# Designing a minibinder against futalosine hydrolase

The target is futalosine hydrolase from Bacteroidota.

Target sequence: MQILLVSATIFEVAPTLNWLEEHFTVNELGVSQQKDLSVFPLITGVGSVATAFHVGQFLAQNQPDLAINAGIAGAFDRNFQLGDVLNVTTERFGDLGVEEADGRFTDLFELGLLEKNTPPFVNGLLRNPAGDQGSFLPPANGLTVNKVHGSPVSIAAIQAKYPDAQVESMEGAAFFYACLLAKIPFLEIRSLSNYVEARDREKWNIPLAINNLNRTLIAMLETFTNE

Starting binder sequence: MDDELIDEAVETLANYLKPPDFSKKQERLFRLFLKFLLRSFRDNGGAGSYFVKKVIREIESLSEEEREKLSEDVKRAIKYLKELAERR

This is the structural model for those sequences.
Amino acid sequence: MQILLVSATIFEVAPTLNWLEEHFTVNELGVSQQKDLSVFPLITGVGSVATAFHVGQFLAQNQPDLAINAGIAGAFDRNFQLGDVLNVTTERFGDLGVEEADGRFTDLFELGLLEKNTPPFVNGLLRNPAGDQGSFLPPANGLTVNKVHGSPVSIAAIQAKYPDAQVESMEGAAFFYACLLAKIPFLEIRSLSNYVEARDREKWNIPLAINNLNRTLIAMLETFTNE
Amino acid sequence: MDDELIDEAVETLANYLKPPDFSKKQERLFRLFLKFLLRSFRDNGGAGSYFVKKVIREIESLSEEEREKLSEDVKRAIKYLKELAERR
């Protein structure tokens, strides 16, 4: 079984990468192998452009059995707790469009620059085909942005426009897009480091989010290795 | 820690919960994730907590008549999940 492990940064998955170095043999192609399990770590860089390019390039040459996008995220939804590890089942691009003269955001689909049902989109959403069935981690709806929200005005505006969005990242929709086009089974796993609010880094808990993310990833990979 | 109870519960719950249109590859991934979640819940509650609570809640929402129609294997698997939840 071959797993593609995608993260924007080394820091978010360093404990998992270290665990792979300790328990797997790395081959000449950078693939971590043990028995019939292979894990390829792919660090794309931050953002949708880097993620879509590197994941798309990899999937053009390889057919992994599962691709996992792993990282931290911010929560719009206050019913979630910091350190929660979530299965992001839908994604949407949150800042592709036009800022109108009155500051209102008109998205790419509303402008008619892309039809909202053009594959892989369904009504402007990217959906994980397995996401609504057999969800094992708490499910969440994702929003992908190039600029993380941090002002009360912009947060209120985006929540009003996309009220179903529960978590925010910079990569998820690009990852969904690449995997859906390549028809590769995938997961987006995010641990919550902060709420999306007026920027106050003292309320963030990145160490908790990274710890819980990597404990989940390692436990999953360990279970898959022993099969 | 009885991995045989986990393996029995995985087999039973995977057959009960899987969508009917899953491919062989999707079924394999589904069983692996289910095994991961049950082991995580048994050992520390963590990642499996949401799933176990969701399954118990779904079964408890069934009518008495519907619950009596469950197979004995499914009833045993649910009993095991409830016992794990009570340890927490």
């Amino acid at each position: 079984m071959q797993i593609l492990l995608v993260s924007a940064t080394i820091f978010e998955v360093a404990p998992t990468l270290n665990w792979l170095e300790e328990h797997f043999t790395v081959n000449e192609l950078g693939v971590s192998q043990q028995k019939d399990l292979s894990v390829f770590p792919l660090i794309t860089g931050v953002g949708s452009v880097a993620t879509a390019f590197h994941v798309g390039q990899f999937l053009a040459q390889n057919q992994p059995d599962l691709a996992i996008n792993a990282g931290i995220a911010g929560a719009f939804d206050r019913n979630f707790q910091l350190g929660d590890v979530l299965n992001v089942t839908t994604e949407r691009f949150g800042d592709l469009g036009v800022e109108e003269a009155d500051g209102r955001f008109t998205d790419l689909f509303e402008l008619g620059l892309l039809e909202k049902n053009t594959p892989p989109f369904v009504n402007g959403l990217l959906r994980n085909p397995a996401g609504d069935q057999g969800s094992f981690l708490p499910p969440a709806n994702g929003l992908t942005v190039n600029k993380v929200h941090g002002s009360p005005v912009s947060i209120a505006a985006i929540q009003a426009k996309y009220p179903d969005a529960q978590v925010e990242s910079m990569e998820g929709a690009a990852f969904f897009y690449a995997c859906l086009l390549a028809k590769i089974p995938f997961l987006e796993i995010r641990s919550l480091s902060n709420y999306v609010e007026a920027r106050d880094r003292e309320k963030w808990n990145i160490p908790l989010a990274i710890n819980n993310l990597n404990r989940t990833l390692i436990a999953m990979l360990e279970t898959f290795t022993n099969e | 820690m009885d991995d045989e109870l986990i393996d029995e519960a995985v087999e039973t719950l995977a057959n009960y919960l899987k969508p009917p249109d899953f491919s062989k590859k999707q079924e394999r991934l589904f069983r692996l994730f289910l095994k991961f979640l049950l082991r995580s819940f048994r050992d520390n509650g963590g990642a499996g907590s949401y799933f176990v609570k969701k399954v118990i809640r779904e079964i408890e929402s069934l009518s008495e008549e519907e619950r009596e129609k469950l197979s004995e294997d499914v009833k045993r698997a649910i009993k095991y999940l409830k016992e794990l939840a009570e340890r927490r």

All structures and outcomes here are computed predictions, with no binding measurements behind them.

1. What does p.Leu37Met do in the binder's second helix? The starting design, our first template, has no reliable pose, so Leu37 has no known partner. The variant ranks better and becomes the template. Met37 rests against target Phe136 and Leu137, where a flexible, unbranched chain may fit more easily than leucine.

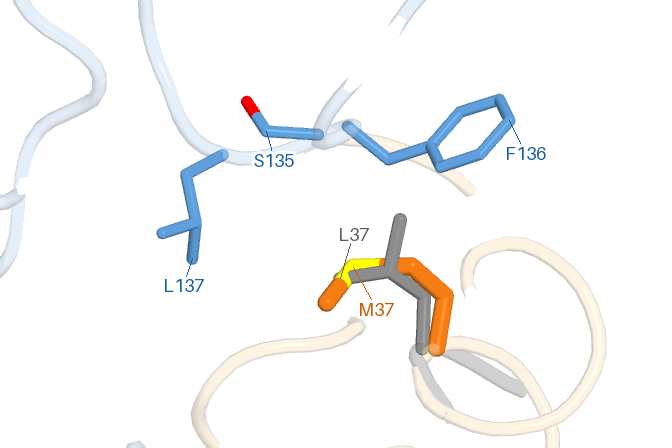
Close-up of p.Leu37Met with target Ser135, Phe136 and Leu137, showing the old side chain in gray, the new one in orange and target residues in blue. Only one of the repeated predictions is pictured each time, with dashes for its possible hydrogen bonds; the text follows the consensus of the predictions, so the two can differ.

2. How does p.Leu34Gln fare, given that binder Leu34 touches target Phe136? Predicted affinity falls sharply, and the template stays. The variant has no dependable pose, probably because a polar amide is a poor substitute for leucine beside an aromatic ring.

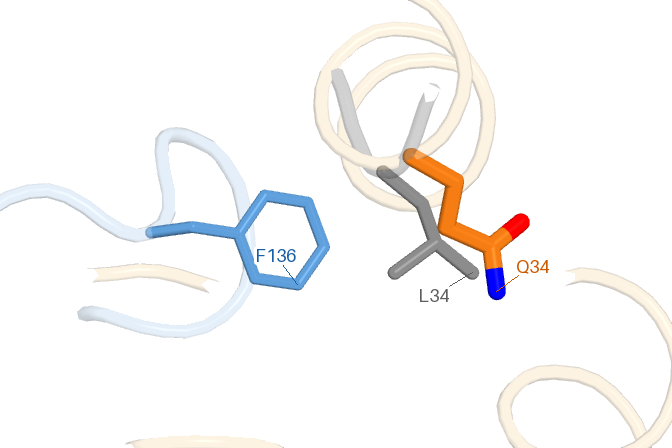
p.Leu34Gln beside target Phe136, overlaid on the template's pose.

3. What follows from p.Phe30Arg with p.Phe33Leu? Binder Phe30 touches target Phe136, while Phe33 lies among target Leu66, Phe136, Leu187, Met220 and Phe224. The pair is predicted to strengthen binding and is carried forward. Arg30 keeps the Phe136 contact and hydrogen-bonds to target Gln133, and Leu33 meets target Ser135, Phe136, Met220 and Phe224. Arginine may suit the polar edge and leucine the hydrophobic center, but their contributions cannot be separated.

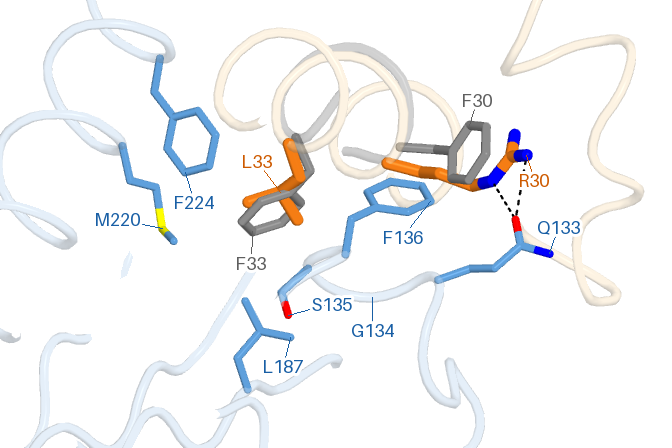
p.Phe30Arg and p.Phe33Leu with target Gln133, Phe136, Met220 and Phe224.

4. What happens with p.Leu34Asn and p.Lys35Asn? Binder Leu34 touches target Phe136, and Lys35 lies along target Thr223 and forms a salt bridge with Glu227. The variant ranks far worse and is dropped. No reliable pose emerges. Asparagine offers neither leucine's nonpolar surface nor lysine's charge, and it tends to destabilize helices, so either mutation could be responsible.

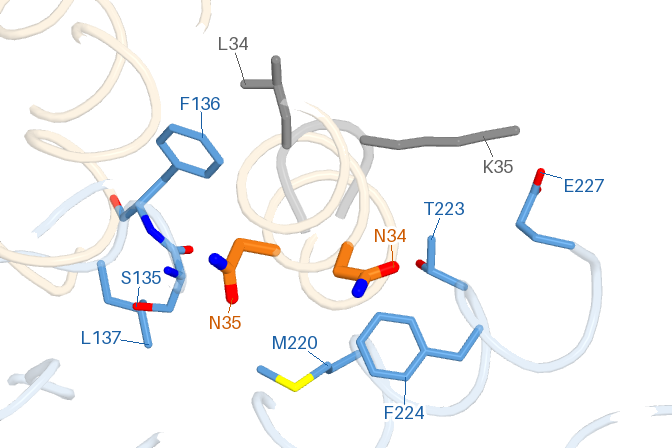
p.Leu34Asn and p.Lys35Asn near target Phe136, Thr223 and Glu227, overlaid on the template's pose.

5. How do p.Phe22Val, p.Phe36His and p.Lys54Ser act together? Binder Phe22 touches target Ala130, Phe36 covers target Thr216, Ala219, Met220 and Thr223, and Lys54 pairs with target Asp132. Predicted affinity drops steeply, so the template is unchanged. The binder can no longer be placed with confidence. A polar histidine on Phe36's largely nonpolar patch is a plausible cause, though the other mutations may share the blame.

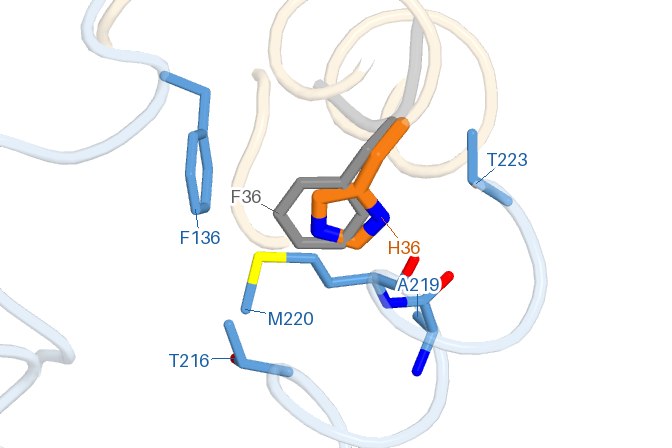
p.Phe36His with target Phe136, Thr216, Ala219, Met220 and Thr223.

6. What is the effect of p.Met37Ala, where the methionine touches target Phe136 and Leu137? This design ranks better and takes over as the template. Ala37 retains only Phe136, while binder Leu29, Leu32 and Leu33 gain contacts with target Pro185, Met1 and Gly134, respectively. A small, helix-favoring residue may let its neighbors settle closer.

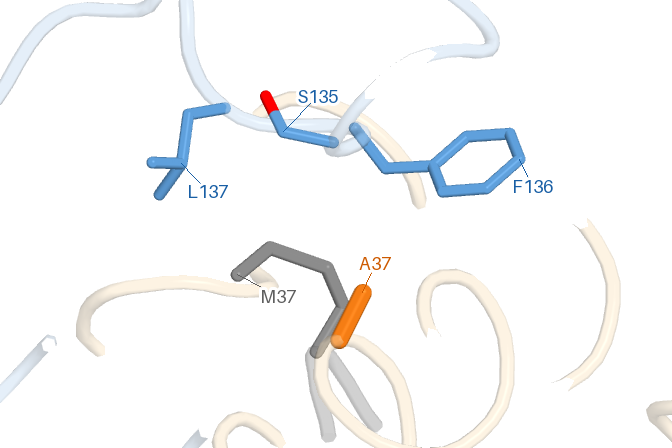
p.Met37Ala with target Ser135, Phe136 and Leu137.

7. What comes of combining p.Gly46Asp, p.Ala47Ile and p.Lys54Arg? In a binder loop, Gly46 has no lasting contact and Ala47 grazes target Phe136 and Leu137; in the third helix, Lys54 forms a salt bridge with target Asp132. Predicted affinity rises, and all three mutations enter the template. Asp46 forms a salt bridge with target Arg215, Ile47 leans on that same arginine, and Arg54 hydrogen-bonds to target Ser135. Engaging Arg215 through both charge and packing may anchor the loop, though no single mutation can be credited.

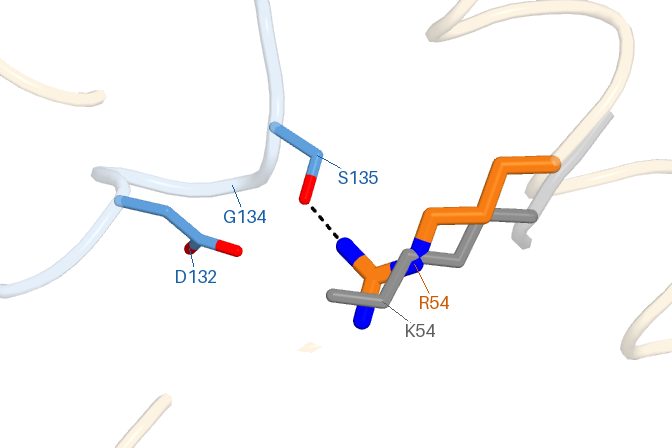
p.Lys54Arg with target Asp132, Gly134 and Ser135.

8. Where does p.Ile47Met lead, with binder Ile47 lying against target Arg215? It is predicted to weaken binding greatly and is set aside. Met47 contacts target Thr216 and Ala219 instead. Isoleucine's compact, branched shape may hold the loop at Arg215 in a way that a flexible chain does not.

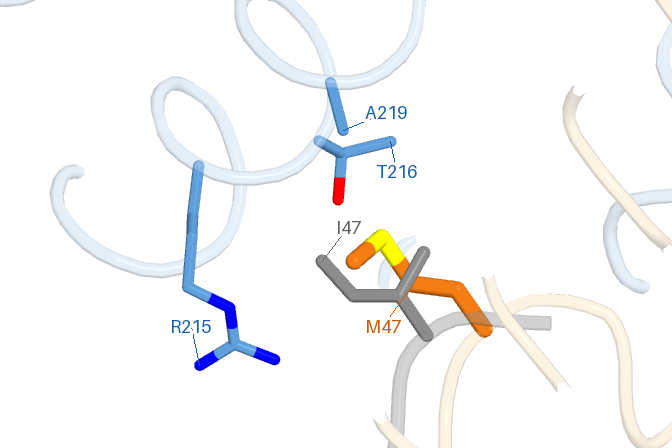
p.Ile47Met with target Arg215, Thr216 and Ala219.

9. What do p.Leu32Ala and p.Leu33Ala change? Binder Leu32 touches target Met1, Phe224 and Glu227, and Leu33 touches target Gln133, Phe136, Leu187 and Phe224. The pair ranks much worse, leaving the template in place. Ala32 keeps only Phe224, and Ala33 reaches only target Ser135 and Phe136. Shortening both side chains probably leaves the hydrophobic center underfilled.

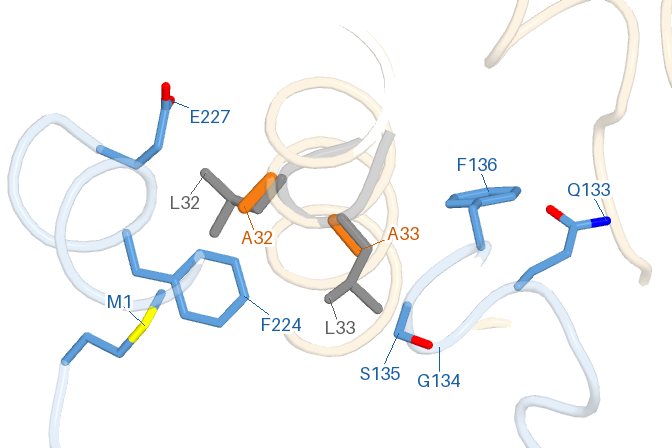
p.Leu32Ala and p.Leu33Ala with target Met1, Ser135, Phe136, Phe224 and Glu227.

10. How does the design respond to p.Tyr50Val? Binder Tyr50, in the third helix, spans target Ser135, Leu137, Pro138 and Pro139. Predicted affinity falls a long way, and the mutation is discarded. Val50 touches only Pro138. Aromatic rings stack well against prolines, and valine seems too short to cover this stretch.

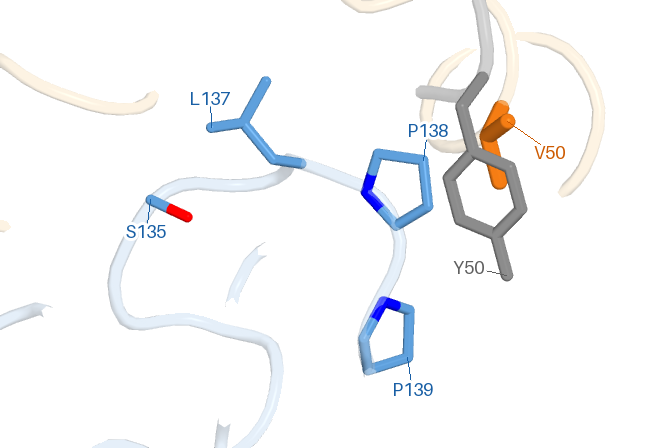
p.Tyr50Val with target Ser135, Leu137, Pro138 and Pro139.

11. What results from p.Phe36Trp, p.Arg39Lys and p.Tyr50Trp? Binder Phe36 sits between target Phe136 and Leu137 and the helix carrying Thr216, Ala219, Met220 and Thr223. Binder Arg39 hydrogen-bonds to that Thr223, and Tyr50 covers the target's Ser135 to Pro139 stretch. The combination ranks far below the template, which stands. Both tryptophans make broad contact, but Trp36 loses Phe136 and Lys39 has no steady partner. The larger rings may disturb the fit, or the lost hydrogen bond may matter; this trial cannot distinguish the two.

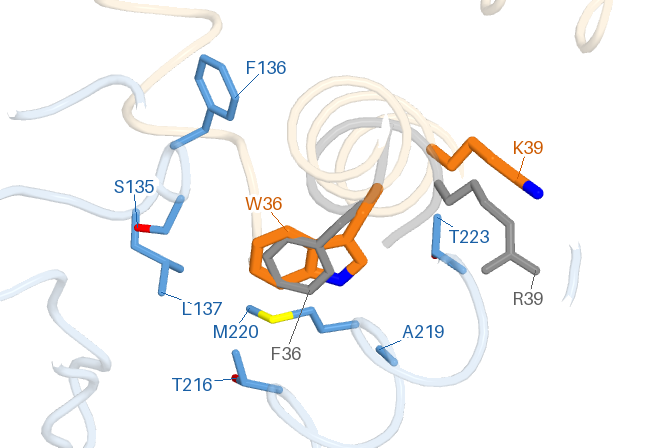
p.Phe36Trp and p.Arg39Lys with target Phe136, Leu137, Met220 and Thr223.

12. How do p.Leu32Gly, p.Leu33Phe and p.Phe36Arg fare? The original binder residues all lie at the center: Leu32 by target Met1 and Phe224, Leu33 by Phe136, Leu187 and Phe224, and Phe36 by Phe136 and Met220. The set is predicted to weaken binding severely and is not kept. The binder shifts position. Gly32 makes a backbone hydrogen bond to target Thr223, Phe33 meets target Leu66, Phe136, Met220 and Phe224, and Arg36 forms a salt bridge with target Glu222. The new polar links apparently cannot repay the lost hydrophobic packing.

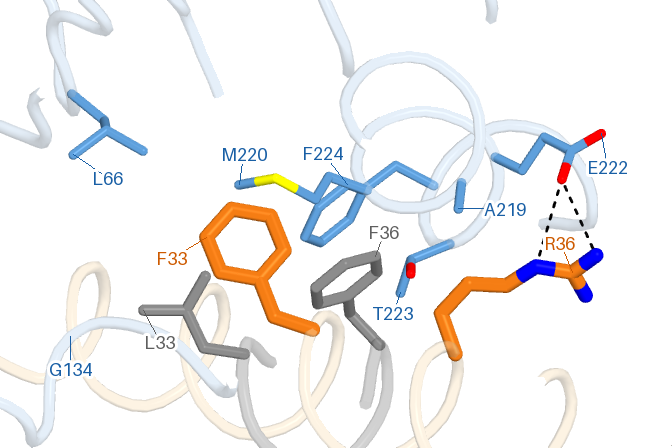
p.Leu33Phe and p.Phe36Arg with target Leu66, Ala219, Met220, Glu222 and Phe224.

13. What about p.Lys35Ala with p.Ile47Leu? Binder Lys35 touches target Thr223 and pairs with Glu227, while Ile47 rests on target Arg215. The variant ranks far worse, and the template holds. Ala35 and Leu47 only skim the target, and binder Lys25 loses its salt bridge with target Asp65. Binder Arg39 picks up Glu227, but that seems insufficient to offset the loosening at both mutated sites.

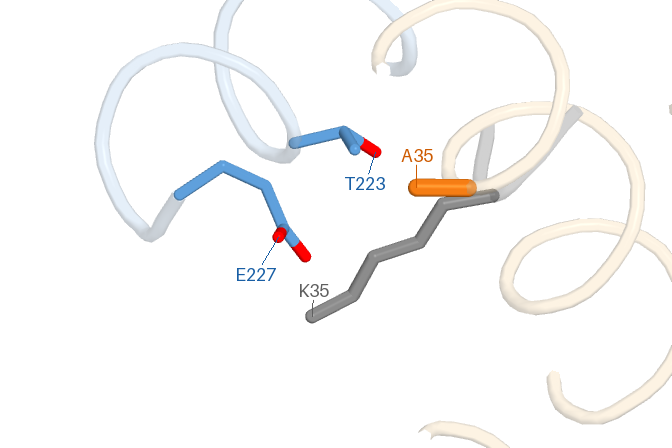
p.Lys35Ala with target Thr223 and Glu227.

14. What does p.Ala37Phe do where the alanine touches target Phe136? Predicted affinity falls heavily, so alanine stays. Phe37 reaches target Phe136 and Leu137, but the pose moves and binder Arg30 and Leu33 lose target Gln133. Together with the ranking of alanine over methionine over leucine, this suggests there is little room for bulk here.

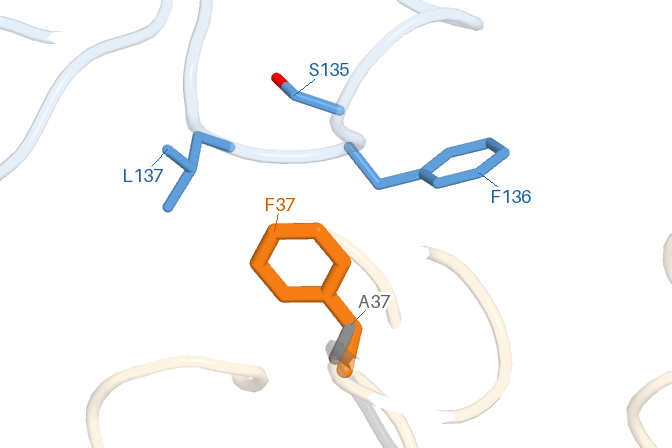
p.Ala37Phe with target Ser135, Phe136 and Leu137.

15. How does p.Tyr50Gln compare with the template, whose tyrosine lies across target Ser135, Leu137, Pro138 and Pro139? It ranks much worse and is left behind. Like valine, Gln50 retains only Pro138, and neighboring binder Phe51 loses target Ser135. Neither a small hydrophobic chain nor a longer polar one appears to replace the flat ring.

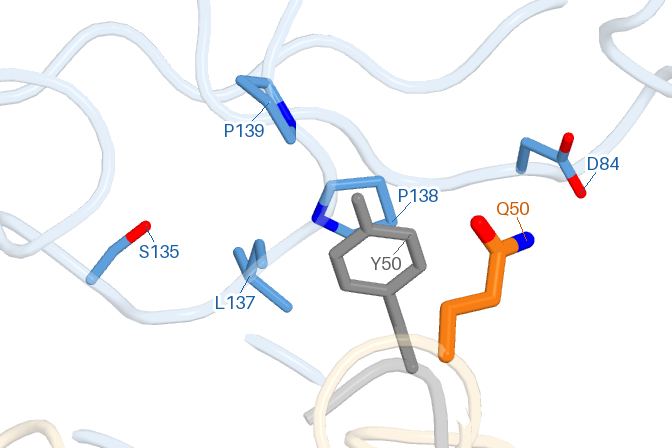
p.Tyr50Gln with target Ser135, Leu137, Pro138 and Pro139.

16. What is the outcome of p.Leu33Met, given that binder Leu33 contacts target Gln133, Phe136, Leu187 and Phe224? Predicted affinity is essentially unchanged, and the template keeps leucine. Met33 preserves the hydrophobic partners and adds target Gly134, Ser135 and Met220, while binder Phe36 and Ala37 lose target Phe136. Gains and losses may cancel, with either medium-sized nonpolar chain filling the site.

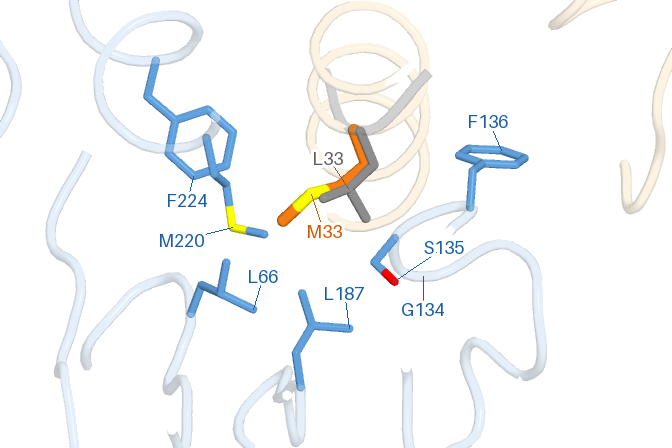
p.Leu33Met with target Phe136, Leu187, Met220 and Phe224.

The best design overall is the template from trial 7. It ranks far better than the start, has a confidently predicted interface, and carries p.Phe30Arg, p.Phe33Leu, p.Leu37Ala, p.Gly46Asp, p.Ala47Ile and p.Lys54Arg.

Final binder sequence: MDDELIDEAVETLANYLKPPDFSKKQERLRRLLLKFALRSFRDNGDIGSYFVKRVIREIESLSEEEREKLSEDVKRAIKYLKELAERR

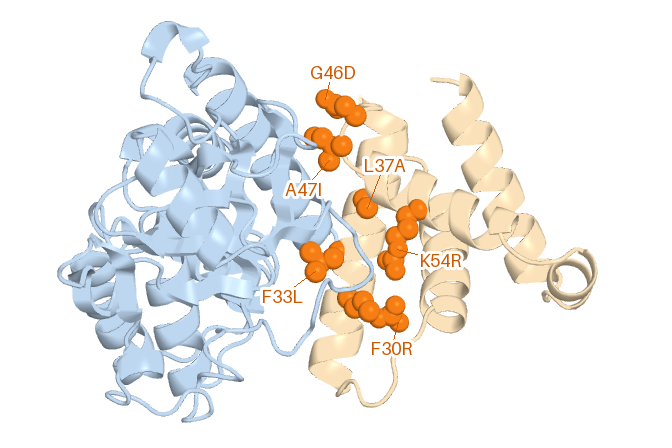
The whole final complex, with the target in pale blue, the binder in pale orange and side chains that differ from the start as orange spheres.

What does this target want from a binder? The predictions favor a hydrophobic helix face set against target Phe136, Leu137, Leu187, Met220 and Phe224. On the binder, that means leucine at 32 and 34, leucine or methionine at 33, phenylalanine at 36 and a small alanine at 37. Beside this center, they favor Tyr50 across target Pro138 and Pro139, and Ile47 against target Arg215.

At the rim, the favored design pairs binder Lys25 with target Asp65, Lys35 with Glu227 and Asp46 with Arg215. Binder Arg39 and Arg54 hydrogen-bond to target Thr223 and Ser135, and Arg30 lies against Gln133. None of these rim residues is tested alone, nor are positions 32 and 36, so their individual roles are less certain.

The predictions most clearly argue against a polar residue at binder position 34, bulk at 37, methionine at 47 and loss of the ring at 50. Combined mutations also caution against shrinking 32 and 33, or making 36 polar or larger. Throughout, a side chain's fit appears to matter more than how much of the target it touches.